# Minibinder edits against an HTH asnC-type domain-containing protein

The target is an HTH asnC-type domain-containing protein from an unclassified Pyrococcus.

Target sequence: MPGIDEIDEIIVRELRKNSRITLTELGKKVGLTASAVKNRIEKLEKLGVIKGYSAVIDHSFFGEFITAIIELELIDPESQDLHKMLVPILKMRNISDVYKKTGEFPLVIKGTFKDVEALNSFLRSLRGHYLKNLIRRVRISIVLENFKEAGITLK

Starting binder sequence: DDNDYFDVFARLANKLDSDEFEDAYDEGIAAYLEEKGLEEDDDEFYFSDDFVNFMMDFFEKYLQ

All structures and binding outcomes here are predictions from modelled interfaces, not measurements.

## Round 1: Y5N+A13D

In the binder's first helix, Y5 rests against target H129 and Y130, while A13 touches target K84 and makes a backbone hydrogen bond to it. With Y5N+A13D the modelled interface deteriorates, and the starting sequence remains the working design. The variant cannot be placed reliably. Losing a ring or crowding in a charge could each be responsible.

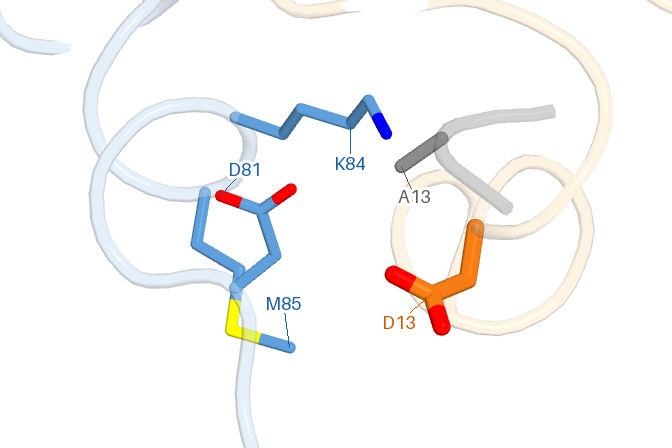
A13D beside target D81, K84 and M85, with the old side chain gray, the new one orange and target residues blue. Throughout, dashed lines are the polar contacts of just the one model drawn; the discussion ignores those that don't recur across predictions.

## Round 2: F6D+D17Q

Binder F6, in helix 1, nestles among target Q80, M85 and L131 through L134, whereas loop residue D17 only grazes target K84. The pair is predicted to impair binding and is dropped. No dependable pose emerges. A carboxylate in place of a well-surrounded phenyl ring is the likelier cause, though neither edit is tested alone.

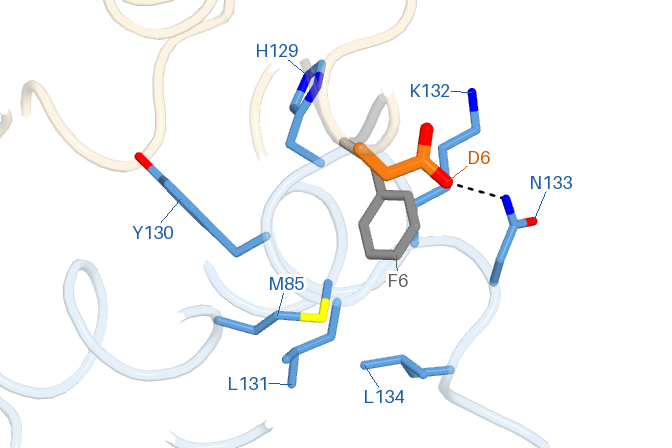
F6D with target M85 and H129 through L134.

## Round 3: S18Y

S18, in binder helix 2, just reaches target K84. The modelled interaction gets stronger with S18Y, which enters the working design. The tyrosine hydrogen-bonds to target H83 and lies against H83, K84 and V87. Its ring probably covers helix surface that serine leaves open, outweighing the contacts binder D43 loses with target M92 and N94.

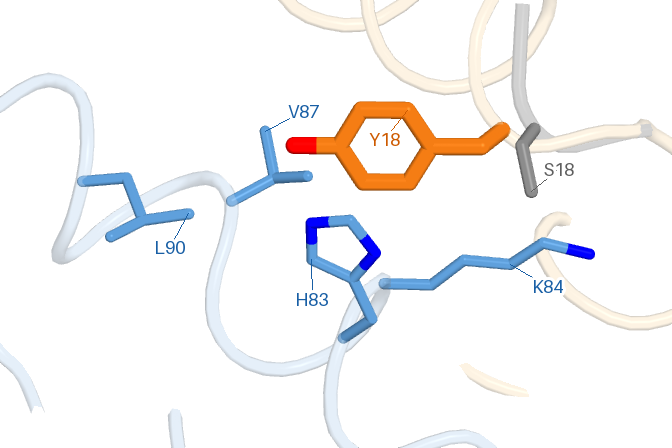
S18Y with target H83, K84, V87 and L90.

## Round 4: E40A+D49N

Binder loop residue E40 makes a backbone hydrogen bond to target R93, and D49 in helix 3 hydrogen-bonds to target H129. The modelled interface is essentially unchanged, so the working design stands. A40 and N49 keep these bonds, which suggests that neither needs a negative charge.

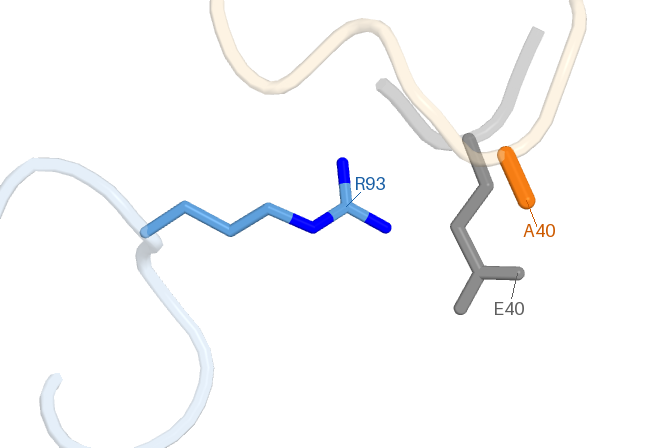
E40A with target R93.

## Round 5: D4W+A13Q

D4, in the binder's opening loop, forms a salt bridge with target K132, and binder A13 sits against target K84. These edits are predicted to destabilize the complex severely and are discarded. W4 finds no lasting contact. Q13 adds a hydrogen bond to the target K84 backbone and reaches M85, but binder F6, F9 and F21 lose packing on target L134, M85 and K84, respectively. The missing salt bridge, a bulky glutamine displacing its neighbours, or both may be to blame.

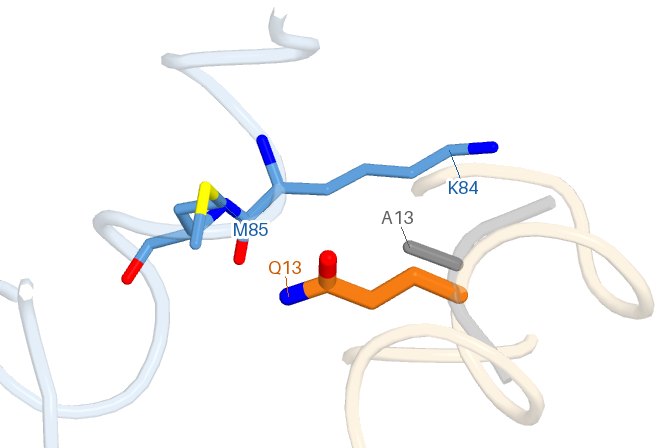
A13Q with target K84 and M85.

## Round 6: V52K

V52, in binder helix 3, leans on target H129. V52K is inferior by the score and is not kept. Lysine still touches H129 and hydrogen-bonds to target S125, but binder F9, Y46 and F47 lose contact with target P88, K91 and S121, respectively. The new polar bond apparently does not repay the looser packing.

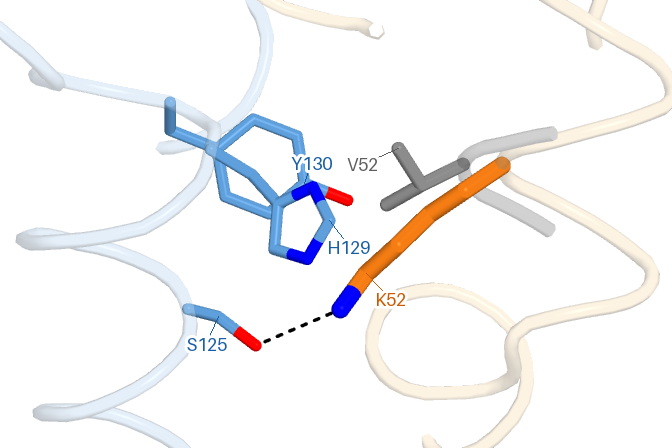
V52K with target S125, H129 and Y130.

## Round 7: D4W+F21S

Binder D4 pairs with target K132, and F21 in helix 2 covers target K84 and V87. The modelled interaction gets much weaker, and both edits are set aside. W4 only skims target S79 and K132 through L134, S21 hardly reaches the old ring's partners, and binder F6 and F9 shed contacts. Gains at binder E40, Y46 and F47 seem too small to offset losing a salt bridge and an aromatic contact together.

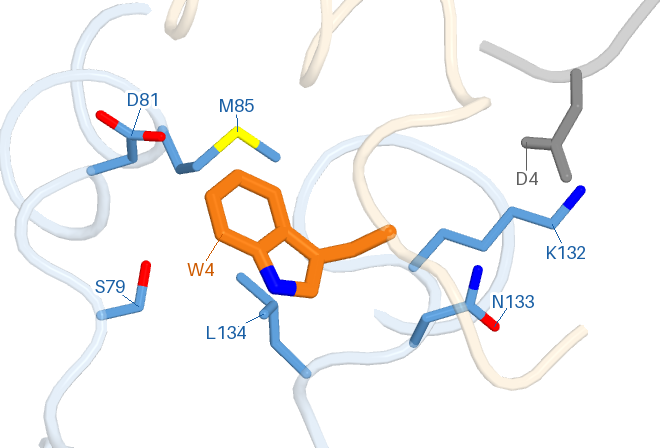
D4W with target S79, D81, M85 and K132 through L134, the old binder laid onto the new pose.

## Round 8: E22R+D41R

E22, in binder helix 2, lies along target K91 and forms a salt bridge with it, while loop residue D41 has a backbone hydrogen bond to target R93. The double charge reversal is predicted to impair binding greatly, and the working design is retained. The variant has no trustworthy pose. Repulsion is plausible, since both arginines would face basic target residues, but their separate effects are unknown.

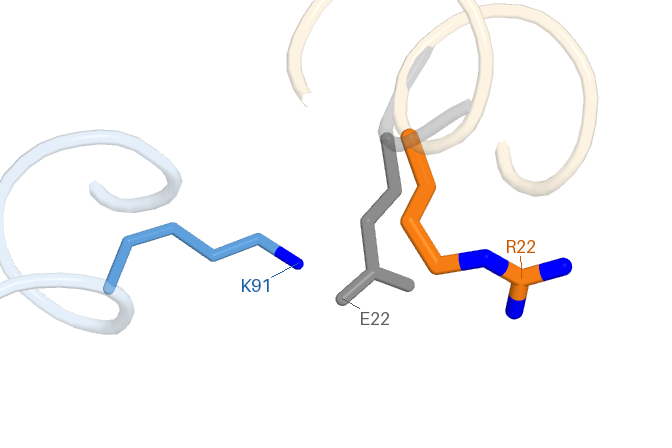
E22R with target K91, the variant laid onto the earlier design's pose.

## Round 9: F9Y+L16R

F9, in binder helix 1, contacts target M85 and P88, and loop residue L16 hydrogen-bonds through its backbone to target K84. Predicted binding holds about level, and neither edit is adopted. Y9 keeps the ring's contacts, also touches K84 and bonds to its backbone. R16 preserves the backbone bond, which needs no particular side chain. Binder Y46 slips off target K91, perhaps cancelling any gain.

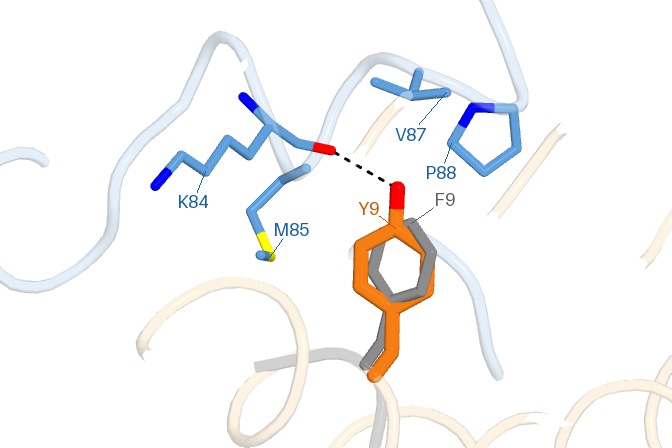
F9Y with target K84, M85, V87 and P88.

## Round 10: D41E+V52F

Binder D41 meets target R93 through a backbone bond, and binder V52 touches target H129. The modelled interface improves, and both edits join the working design. E41 keeps its bond and now lies against R93, while F52 spans target H129 and Y130. Binder D4 gains packing on target K132, although D43 releases target R93 and Y46 leaves target K91. A longer acid and a broader ring each plausibly add buried surface, so the credit cannot be divided.

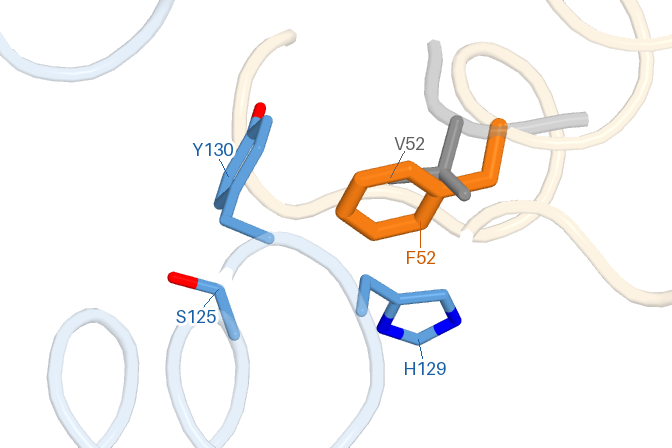
V52F with target S125, H129 and Y130.

## Round 11: A10P

A10, within binder helix 1, lightly brushes target Q80 and M85. A sharp deterioration of the modelled interface follows, and A10P is dropped. Proline makes no persistent contact, binder F6 loses target L131 and L134, and binder D4 loses its packing on target K132. Lacking a backbone amide hydrogen, proline probably distorts the helix that positions F6, and gains at binder D43 and Y46 do not compensate.

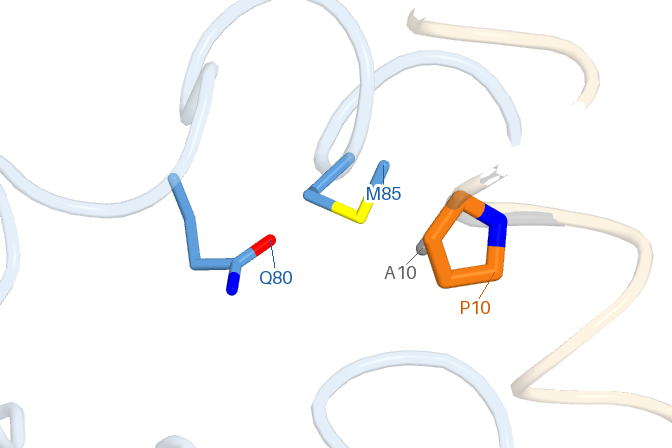
A10P with target Q80 and M85.

## Round 12: E40D

Binder E40 holds target R93 by a backbone hydrogen bond. E40D is comparable by the score and is not carried forward. Aspartate keeps that bond and adds a salt bridge to R93. An ion pair on a flexible loop may be worth little in water, consistent with the tolerance of alanine in round 4.

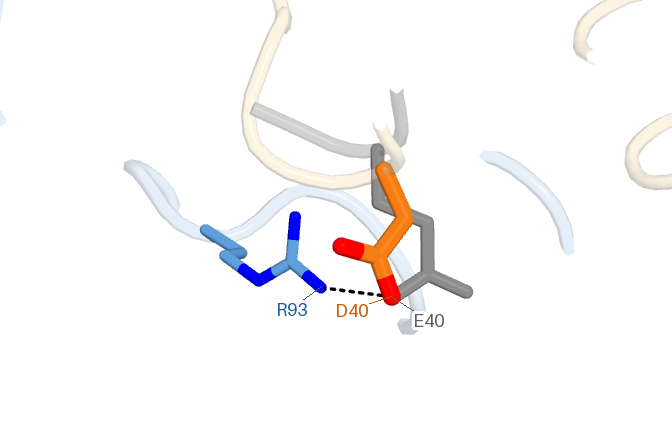
E40D with target R93.

## Round 13: D4Y

Binder D4 now both packs against target K132 and pairs with its charge. D4Y is predicted to destabilize the complex, so aspartate stays. Tyrosine has no stable partner, binder Y5 loses target Y130, and binder F6 loses target Q80 and L131. This single edit suggests that the acid anchors the start of helix 1, which also fits both variants containing D4W.

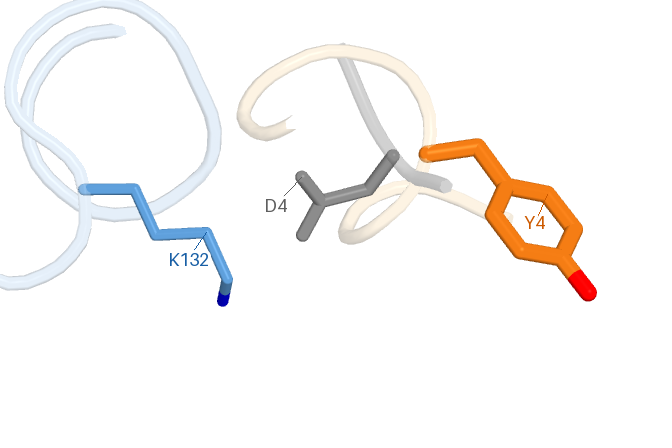
D4Y with target K132.

## Round 14: F9R+E40A

Binder F9 rests on target M85 and P88, and binder E40 has its backbone bond to target R93. The modelled interaction is about as strong as before, leaving the working design unchanged. R9 hydrogen-bonds to the backbones of target M85, H129 and Y130 and lies against P88 and Y130, while A40 scarcely touches R93. Arginine's long chain and polar tip may make up for the ring, so position 9 appears to accept more than one kind of large side chain.

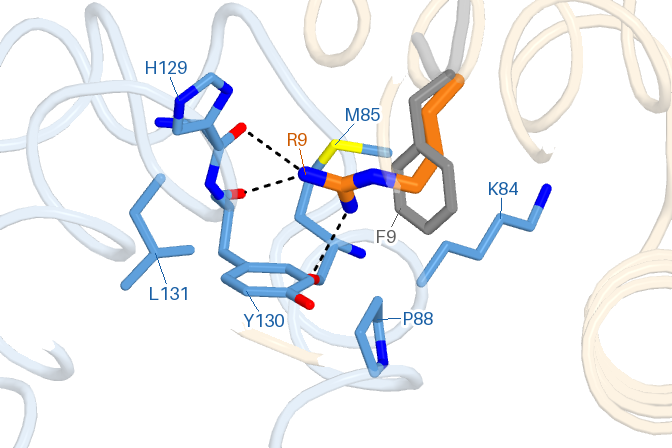
F9R with target K84, M85, P88, H129, Y130 and L131.

## Round 15: Y5F+F47L

Binder Y5 lies on target H129 and Y130, and loop residue F47 contacts target M92, S121, F122 and S125. Together the edits are predicted to stabilize the complex, and the working design takes both. F5 keeps the same partners, suggesting that the hydroxyl is dispensable. L47 retains only S121 and F122, binder Y46 gains a hydrogen bond to target N94, and binder F6 loses target Q80. The contacts do not clearly explain the gain or assign it to either edit.

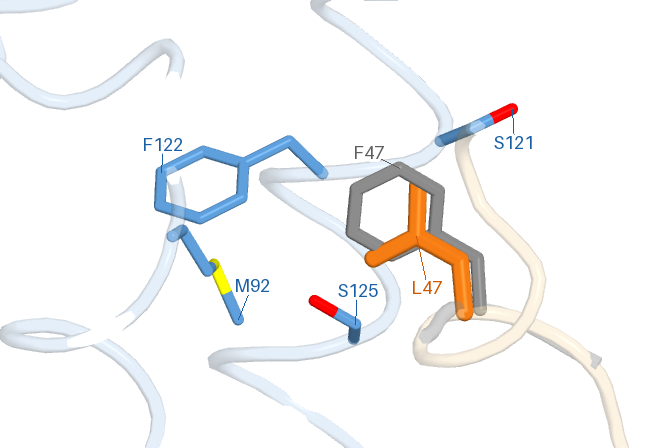
F47L with target M92, S121, F122 and S125.

## Round 16: F45Q+F51K

Binder loop residue F45 has no consistent target contact, and F51 in helix 3 only grazes target Y130. The variant is inferior by the score and is discarded. Q45 stays off the target, K51 hydrogen-bonds to Y130, and binder D26 gains packing on target K91. These contacts do not account for the decline, though removing two rings might weaken the binder's own core.

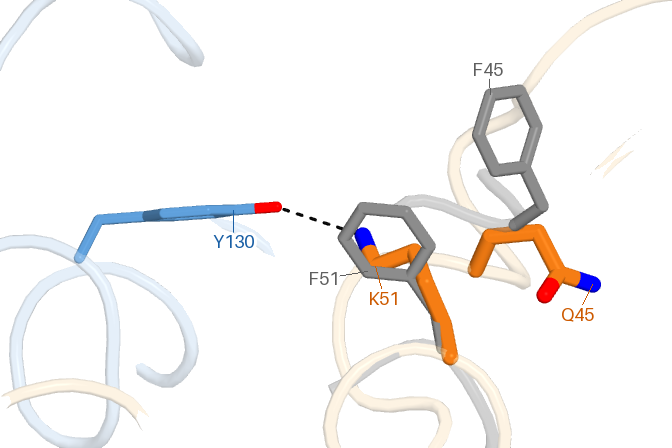
F51K and F45Q with target Y130.

## Round 17: D17S+F45Q

Binder D17 sits at the edge of target K84, and binder F45 makes no regular contact. Predicted binding is much the same, and the working design stays. S17 and Q45 engage the target no more than the old residues do. Binder E41 and D43 gain contacts around target M92 and R93, while binder E40 and Y46 lose some nearby. Since F45Q is tolerated here, F51K is the likelier cause of the decline in round 16.

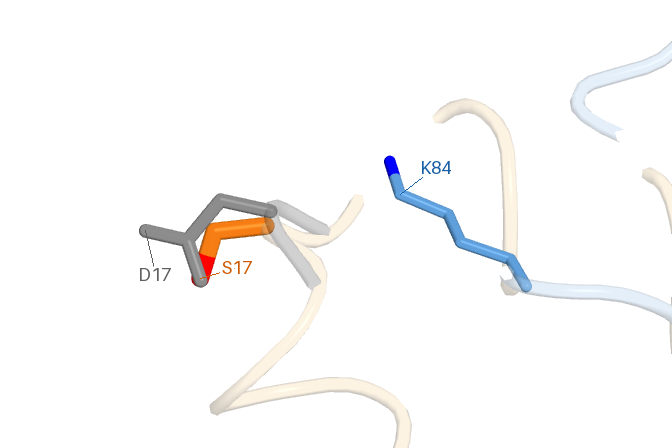
D17S with target K84.

## The final design

The best design carries Y5F+S18Y+D41E+F47L+V52F. Its modelled interface is confidently placed and far superior to the starting one by the score.

Final binder sequence: DDNDFFDVFARLANKLDYDEFEDAYDEGIAAYLEEKGLEEEDDEFYLSDDFFNFMMDFFEKYLQ

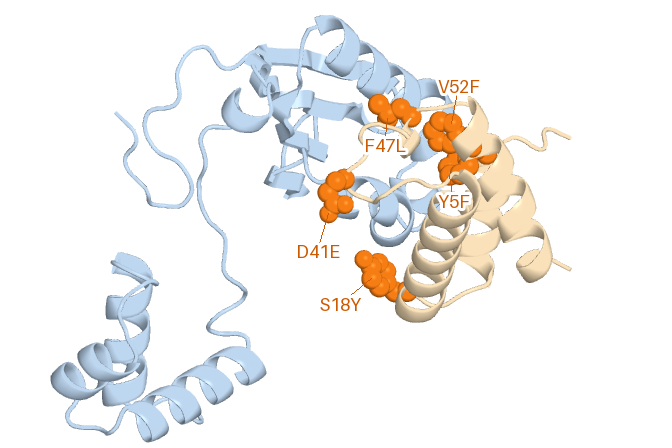
The whole final complex, with the target pale blue, the binder pale orange and side chains that differ from the start as orange spheres.

## What this target wants

The predictions favor broad aromatic coverage of two target surfaces. Along the helix from H83 to K91, binder F9, Y18, F21 and Y25 supply the packing, with Y18 the one gain isolated by a single edit. Across target H129 to L134, binder F5, F6 and F52 do the same. Leucine suffices at binder position 47 against target S121 and F122, and binder Y46 links target M92, N94 and Y130.

They also favor acids facing the target's basic residues: binder D4 at K132, E22 and D26 at K91, and E41 at R93. Binder position 40 is permissive, and positions 9, 16, 17, 45 and 49 tolerate the paired edits of rounds 4, 9, 14 and 17.

The modelled results argue against aromatics at binder position 4, proline in helix 1 and lysine at 52. With less certainty, because the edits come in pairs, they disfavor small polar residues at 5, 6 and 21, larger residues at 13, arginine at 22 and 41, and lysine at 51. An added hydrogen bond or salt bridge is no guarantee of better predicted binding, especially when existing packing loosens.